The target is a MaoC-like domain-containing protein from the Terrabacteria group.

Target sequence: MIRNMNIGDSRSYERTISKADVLAFGTLTKDMNKAHFDEAYTQTTIFKKPIIHGMLLGSLFSKVFGLDYPGEGTIYCSQSLKFLKPAYPDEPLTVKVTVKDIILDKNRVIFTTEIFNKQEELILTGEAMLMPRKES

Starting nanobody (VHH), numbered sequentially along the chain: QVQLVESGGALVQPGGSLRLSCAASGFTISDYRNSWYRQAPGKEREWVAAISSGEGITSYEDSVKGRFTISRDDARNTVYLQMNSLKPEDTAVYYCARVDFTPNVVEKYWGQGTQVTVSS

Predicted structure:
């Protein structure tokens, strides 16, 4: 419930995306770009290895909003994403969401949404607007 | 007051081993991510290894994987770095850090460092 939320409240979790997860995402979305799968191709690029799809990284916030905070019944209204650094399969990521603003009269909450790599560098940042379930 | 005190740095020969300790006070070590960094002379401080809060998931910089092991003793409120198969390029001051992720900024609380020198 939005009344129980405070600016600065946060949730985080660590997630490792496997090569199998990348394959499943690429197969589902039909995004089989060489940047995500072709080792020889990526060796010729600045990435040197296949990278995780940016939109797969962005999807990691949805679990927190729908299952933890604000929780069940939350509607996901909008999400901005800035992709700052590549991420690689089989390396742990830290996913963090922080309450940035609360628009009580419209039942909206704005979160800062961030992902950090194992070197503790910011790799993805953005904002999400959520509509928590109303009480009664 | 948050404090981290590193110890265990020494002069060792190539191929040798050391265990570094990072004793924490003013906070519970398992509540935070803790990392080891190192800084060679004239170079920037670089990330080496980390152990997550709670379950203690570990991660390593590629050049130390298989040689270094980070661990945590919750009862002693201490983080360790076991360093095996040491090489001259591992020579550096090693720092322990508590890592706080905040919006747009990663805050770190550092120890004073401990010198590791790998030389024949």
């Amino acid at each position: 419930m939005i009344r129980n939320m405070n600016i600065g409240d946060s949730r985080s979790y660590e997630r490792t995306i496997s090569k199998a997860d990348v394959l499943a995402f690429g197969t589902l979305t039909k995004d089989m770009n060489k940047a995500h799968f072709d080792e020889a191709y990526t060796q010729t690029t600045i990435f040197k290895k296949p990278i995780i799809h940016g939109m797969l990284l962005g999807s990691l916030f949805s679990k927190v909003f729908g299952l933890d905070y604000p929780g069940e019944g939350t509607i996901y209204c909008s999400q901005s994403l800035k992709f700052l650094k590549p991420a690689y399969p089989d390396e742990p990521l830290t996913v963090k969401v922080t309450v940035k603003d609360i628009i009580l009269d419209k039942n909206r909450v704005i979160f800062t949404t961030e992902i950090f790599n194992k070197q503790e560098e910011l790799i993805l940042t953005g904002e999400a607007m959520l509509m928590p379930r109303k009480e009664s | 007051q948050v404090q981290l005190v590193e110890s265990g740095g020494a002069l060792v020969q190539p191929g040798g081993s050391l265990r570094l300790s990072c004793a924490a006070s003013g906070f519970t070590i398992s509540d935070y991510r803790n990392s080891w960094y190192r800084q060679a002379p004239g170079k920037e401080r670089e990330w080496v290894a980390a152990i997550s809060s709670g379950e203690g998931i570990t991660s390593y910089e590629d050049s130390v994987k298989g040689r270094f092991t980070i661990s945590r003793d919750d009862a002693r409120n201490t983080v360790y770095l076991q360093m095996n198969s040491l090489k001259p390029e591992d020579t550096a001051v090693y720092y322990c850090a508590r890592v706080d992720f905040t919006p747009n900024v990663v805050e770190k609380y550092w120890g004073q460092g401990t010198q590791v020198t790998v030389s024949s």

Every structure and outcome here comes from computational prediction, and none is measured in an assay.

## Mutant 1: Ser53Pro and Asn104Gly

Two of the binder's loops change together. Ser53, in CDR2, has no consistent contact with the target, while Asn104, in CDR3, makes a backbone hydrogen bond to target Glu114. With Ser53Pro and Asn104Gly, predicted affinity is higher than for the starting design, and this mutant becomes the incumbent, the design on which further changes are made.

Pro53 also stays out of the interface, and Gly104 keeps the bond to Glu114, which needs no binder side chain. Proline restricts a backbone and glycine allows unusual turns, so the gain may come from loop shape. The contacts do not explain it, and neither change can be credited alone.

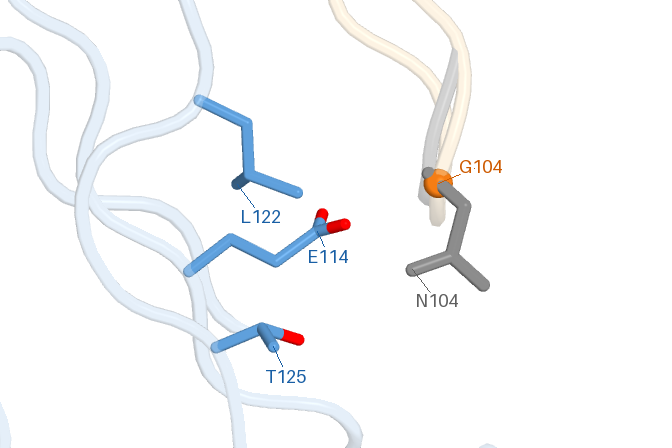
Asn104Gly, with the old side chain in gray, the new residue in orange, and target Glu114, Leu122 and Thr125 in blue. Here and below, any dashes link polar atoms that lie close in one sampled model; the discussion ignores those that don't recur across predictions.

## Mutant 2: Ser35His and Phe101Tyr

Ser35His replaces a CDR1 serine that hydrogen-bonds to target Glu120. Phe101Tyr adds a hydroxyl to a CDR3 residue that rests against target Thr94, Phe116 and Glu120 and makes a backbone hydrogen bond to Lys96. The modelled interaction gets much weaker, and the incumbent stays.

The mutant cannot be placed reliably on the target. Histidine may be too large for the serine's place beside Glu120, or the tyrosine hydroxyl may be buried without a partner. Either or both could be responsible.

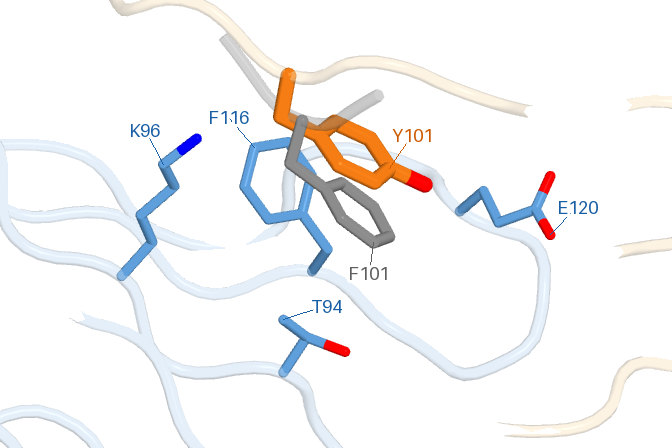
Phe101Tyr, laid onto the earlier design's pose, with target Thr94, Lys96, Phe116 and Glu120.

## Mutant 3: Ile57Leu and Val106Ile

Ile57Leu moves the branch point of a CDR2 side chain that only grazes target Glu14. Val106Ile adds a carbon to a CDR3 side chain lying against target Phe116 and Glu120. The result is a far poorer predicted binder than the incumbent, and neither change is kept.

No dependable binding arrangement emerges, although both substitutions are chemically conservative. One possibility is that position 106 has little spare room, but an effect of Leu57 cannot be excluded.

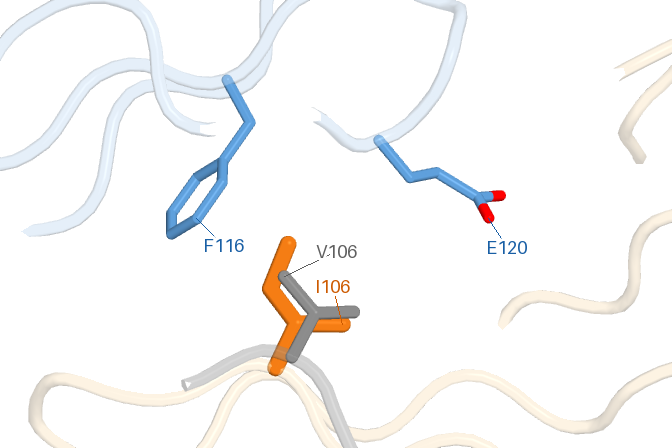
Val106Ile beside target Phe116 and Glu120.

## Mutant 4: Pro53Ser and Val99Arg

Pro53Ser restores the original CDR2 residue at a position with no regular target contact. Val99Arg puts a long, positive side chain where a CDR3 valine touches target Glu120. Predicted affinity is far lower, so the incumbent keeps Pro53 and Val99.

The complex is too uncertain to show new contacts. Arginine might seem a natural partner for Glu120, but binder Arg33 and Lys108 already pair with that glutamate, and a third large cation could crowd or repel them. Losing the proline may also contribute.

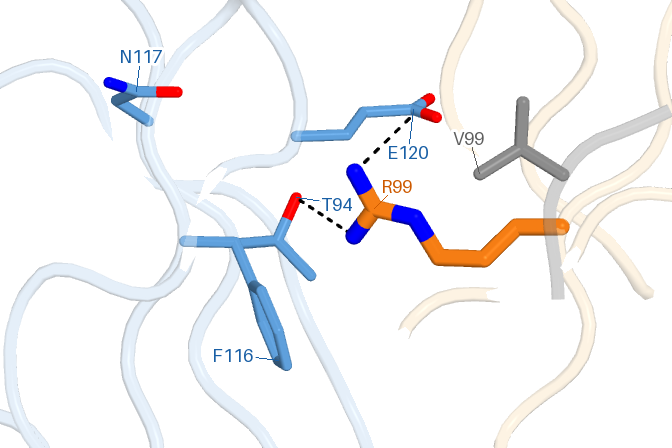
Val99Arg with target Thr94, Phe116, Asn117 and Glu120.

## Mutant 5: Ser52Asn

Ser52, in CDR2, sits against target Glu14, and Ser52Asn gives it a longer polar side chain. Predicted affinity is essentially unchanged, and the incumbent retains serine.

Asn52 forms a hydrogen bond to Glu14. Meanwhile, binder Arg33 loses its salt bridge to that glutamate, and binder Ser59 loses contact with target Pro92. The new bond appears to be offset by these losses, a reason to look beyond the changed residue when judging a substitution.

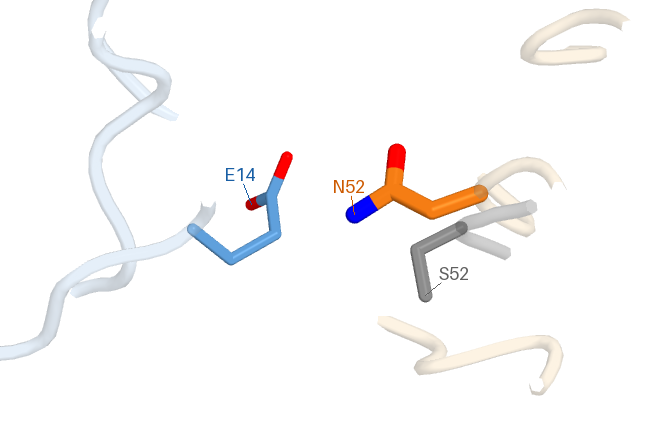
Ser52Asn next to target Glu14.

## Mutant 6: Thr102Ile

Thr102, in CDR3, brushes target Lys96 and Glu114. Thr102Ile keeps the branched shape but makes it nonpolar. The mutant is predicted to bind more tightly and becomes the incumbent.

Ile102 has only a glancing contact with Glu114, so direct contacts do not account for the gain. Isoleucine may favor a loop conformation that suits its neighbors, binder Phe101 and Pro103, which both lie on the target.

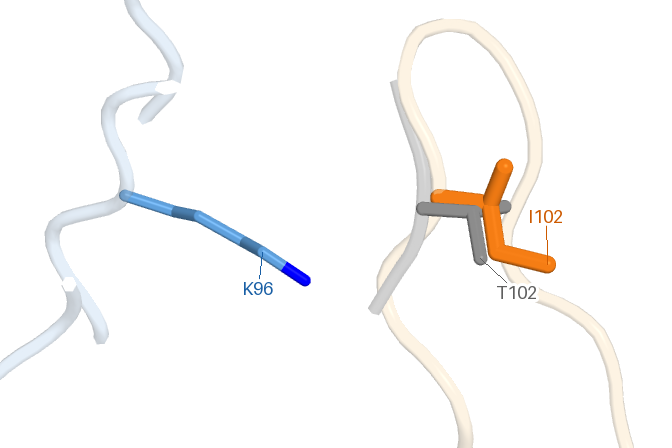
Thr102Ile near target Lys96.

## Mutant 7: Ile102Pro and Gly104Arg

Both changes fall in CDR3. Ile102Pro replaces a residue at the edge of contact with target Glu114, and Gly104Arg replaces one with a backbone hydrogen bond to that glutamate. Compared with the incumbent, the modelled interaction gets much weaker, and the pair is dropped.

Arg104 keeps the backbone bond, and Pro102 gains one to target Lys96, but binder Phe101 no longer touches target Glu120. Adding a proline while removing a glycine plausibly reshapes the loop and shifts the aromatic ring. The share of each change is unknown.

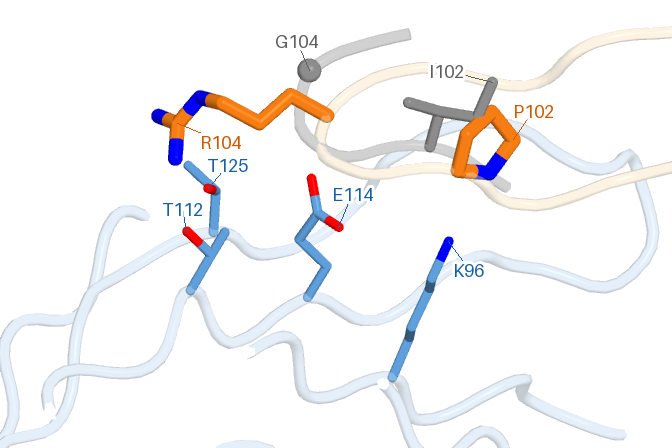
Ile102Pro and Gly104Arg with target Lys96, Thr112, Glu114 and Thr125.

## Mutant 8: Ser52Gly

Ser52Gly removes the small CDR2 side chain that leans on target Glu14. This mutant is predicted to bind far more weakly than the incumbent, and serine stays.

Gly52 hardly reaches Glu14. Serine and asparagine both engage that glutamate and perform about equally, so the position seems to need a side chain that can meet it. Glycine may also loosen CDR2, which would help explain so large an effect.

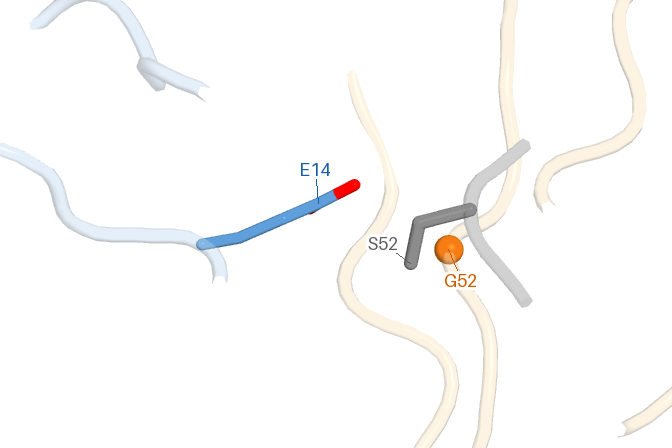
Ser52Gly beside target Glu14.

## Mutant 9: Ser59Tyr and Phe101Met

Ser59Tyr enlarges a CDR2 residue in contact with target Pro92 and Lys118. Phe101Met swaps a flexible chain for the CDR3 ring that covers target Thr94, Phe116 and Glu120. Together they give a poorer predicted binder, and the incumbent stands.

Tyr59 still touches Pro92 and adds a hydrogen bond to target Glu14, but it loses Lys118, and binder Ser52 no longer rests on Glu14. Met101 keeps Phe116, Glu120 and the backbone bond to target Lys96, but loses Thr94. The lost packing probably outweighs the new bond, though the cost cannot be assigned to either change.

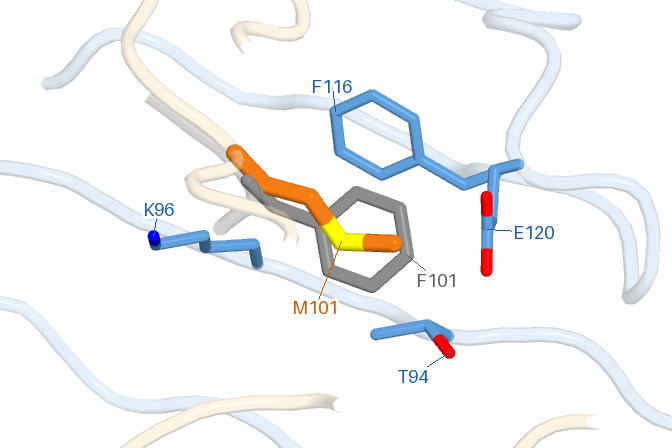
Phe101Met with target Thr94, Lys96, Phe116 and Glu120.

## Mutant 10: Val99Tyr

Val99Tyr places a large aromatic side chain where the compact CDR3 valine meets target Glu120. Predicted affinity is much lower than the incumbent's, and the change is discarded.

The prediction yields no trustworthy placement of the binder. Several binder side chains converge on Glu120, so a tyrosine may not fit without displacing them. This agrees with the Val99Arg mutant, and here there is no second change to share the effect.

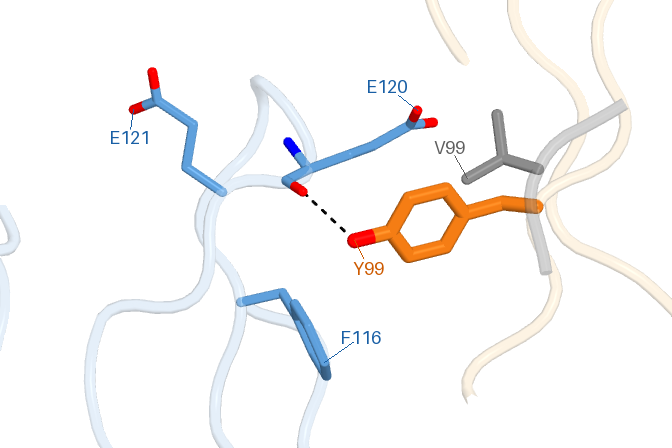
Val99Tyr with target Phe116, Glu120 and Glu121.

## Mutant 11: Arg33Asn

Arg33, in CDR1, lies along target Glu120, forms a salt bridge with it, and hydrogen-bonds to the backbone of target Lys118. Arg33Asn substitutes a short, neutral amide. The modelled interaction gets far weaker, so arginine remains in the incumbent.

How this mutant would sit on the target is unresolved. Asparagine can donate hydrogen bonds, but it lacks the charge for a salt bridge and probably the reach to link Glu120 with the Lys118 backbone. Arg33 looks like a central anchor.

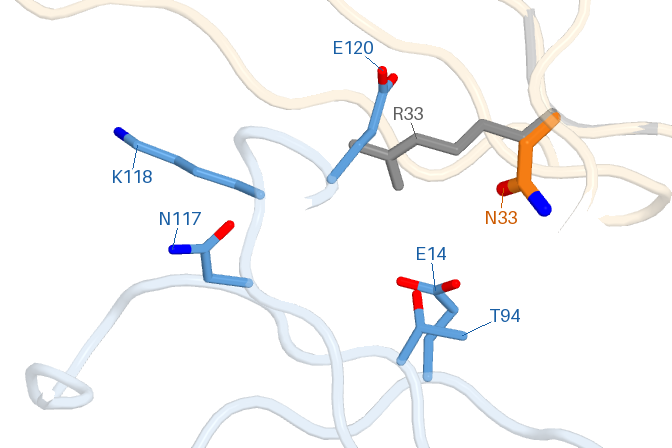
Arg33Asn, laid onto the earlier design's pose, with target Glu14, Thr94, Asn117, Lys118 and Glu120.

## Mutant 12: Val99Asn

Val99Asn exchanges the nonpolar CDR3 contact with target Glu120 for a polar side chain of similar size. The mutant is a much poorer predicted binder, and the incumbent is unchanged.

Again there is no reliable complex to inspect. Bulk alone cannot explain the results at position 99, since asparagine fares badly along with tyrosine and arginine. The site likely needs a side chain that is both compact and hydrophobic, perhaps to support the polar residues around Glu120.

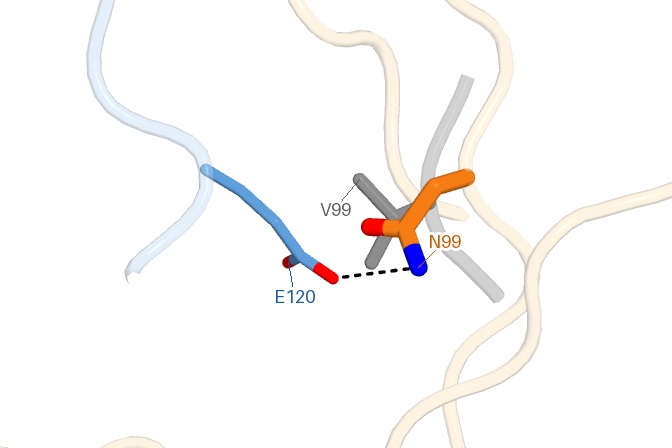
Val99Asn next to target Glu120.

## Mutant 13: Val106Ala

In the incumbent, CDR3 residue Val106 rests on target Phe116. Val106Ala trims it to a single methyl group. The modelled interaction gets stronger, and Ala106 is carried forward in the new incumbent.

Although smaller, alanine touches both Phe116 and target Glu120. A shorter side chain may let the loop settle closer to the surface. That reading also fits the loss with the larger Ile106, though that mutant carries a second change.

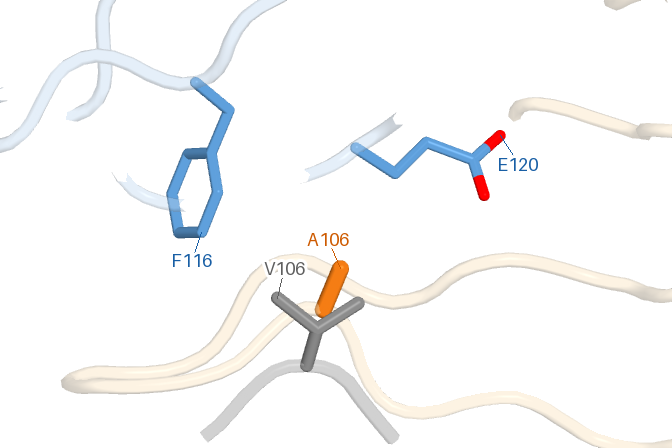
Val106Ala with target Phe116 and Glu120.

## Mutant 14: Ala106Asn and Lys108Glu

Ala106Asn puts a larger, polar group at the CDR3 contact with target Phe116 and Glu120. Lys108Glu reverses the charge of a nearby binder residue that lies against Glu120 and forms a salt bridge with it. The mutant is predicted to bind much more weakly, and the incumbent keeps both of its residues.

The binder has no well-defined position in this prediction. Repulsion between Glu108 and the target glutamate is a likely cause, and asparagine may also fit poorly where alanine fits well. The two effects cannot be separated.

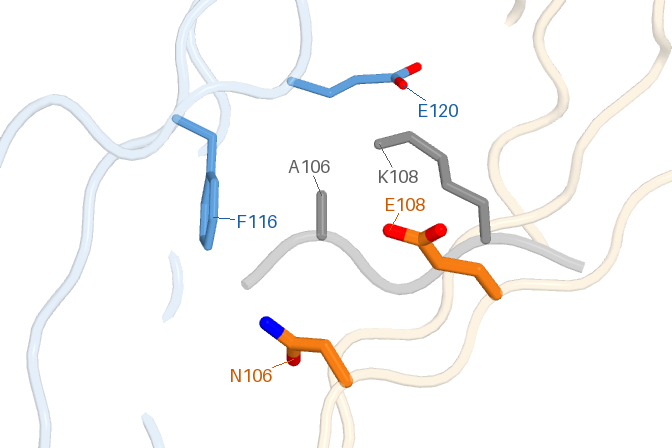
Ala106Asn and Lys108Glu, laid onto the earlier design's pose, with target Phe116 and Glu120.

## Mutant 15: Asn34Thr and Glu107Lys

Asn34Thr, in CDR1, and Glu107Lys, in CDR3, alter residues with no persistent target contact. Predicted affinity is higher, and the double mutant takes over as the incumbent.

Neither new residue engages the target consistently, so the contacts offer no explanation. Thr34 lies between binder Arg33 and Ser35 and could steady them, while Lys107 makes the binder more positive near a site with several glutamates. Both ideas are conjecture, and neither change is tested alone.

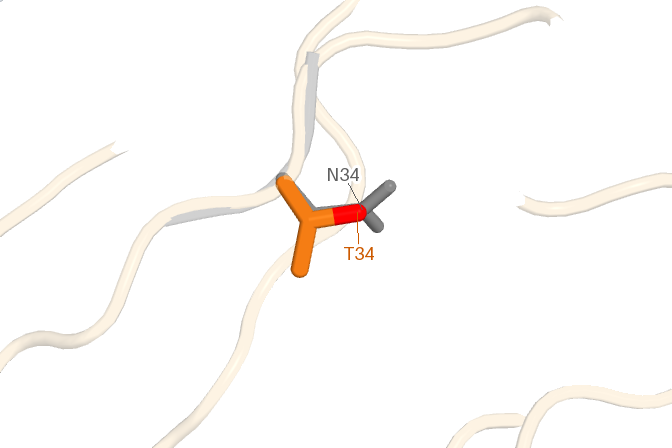
Asn34Thr, with no target residue close enough to be drawn.

## Mutant 16: Ile102Thr

Ile102 now skims target Glu114 and Phe116, and Ile102Thr returns this CDR3 position to its starting residue. Predicted affinity is lower, so the incumbent keeps isoleucine.

Thr102 makes the same faint contacts, which leaves the difference unexplained at the interface. Still, the preference for isoleucine holds in both directions and in two sequence backgrounds, consistent with an effect on the loop itself.

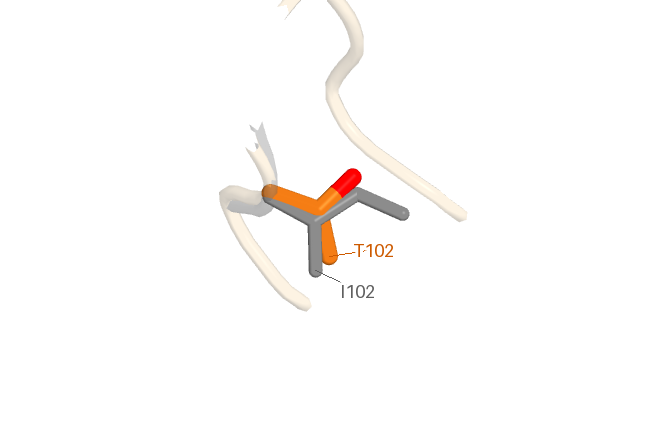
Ile102Thr, with no target residue near enough to be shown.

## The best design and what the target favors

The best design overall is mutant 15: QVQLVESGGALVQPGGSLRLSCAASGFTISDYRTSWYRQAPGKEREWVAAISPGEGITSYEDSVKGRFTISRDDARNTVYLQMNSLKPEDTAVYYCARVDFIPGVAKKYWGQGTQVTVSS

It carries Asn34Thr, Ser53Pro, Thr102Ile, Asn104Gly, Val106Ala and Glu107Lys. It is predicted to bind far more tightly than the starting nanobody, and its interface is modelled with confidence.

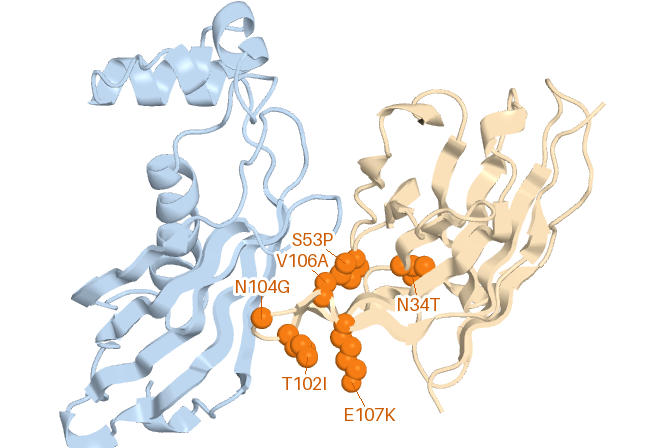
The whole final complex, with the target in pale blue, the binder in pale orange, and the side chains that differ from the start as orange spheres.

The predictions favor a binder built around Glu120, in a loop of the target. Binder Arg33 and Lys108 supply salt bridges to it, Ser35 and framework Tyr37 supply hydrogen bonds, and Val99, Phe101 and Ala106 enclose it. Single changes support a long, positive side chain at 33, a compact hydrophobic one at 99, and alanine over valine at 106. The case for a small hydroxyl side chain at 35, phenylalanine at 101 and a positive charge at 108 is less direct, resting on contacts and paired changes.

On the target's strands, binder Phe101 covers Thr94 and Phe116, binder Pro103 meets Thr98, and CDR3 makes backbone hydrogen bonds to Lys96 and Glu114. Within that loop the predictions favor isoleucine over threonine at 102, and the best design has glycine at 104. In CDR2, they favor a small polar side chain at 52 that reaches target Glu14. Binder Ser59 touches target Pro92, and framework Trp47, Tyr60 and Asp62 engage target Lys118, although no mutant tests the framework.

The predictions argue against bulky or polar residues at binder position 99, glycine at 52, and changes that crowd target Glu120 or remove its positive partners. An added hydrogen bond brings no predicted gain in the mutants that lose other contacts along with it. The favored changes preserve the network around Glu120 and adjust the loops that hold it, often at positions with little or no contact with the target.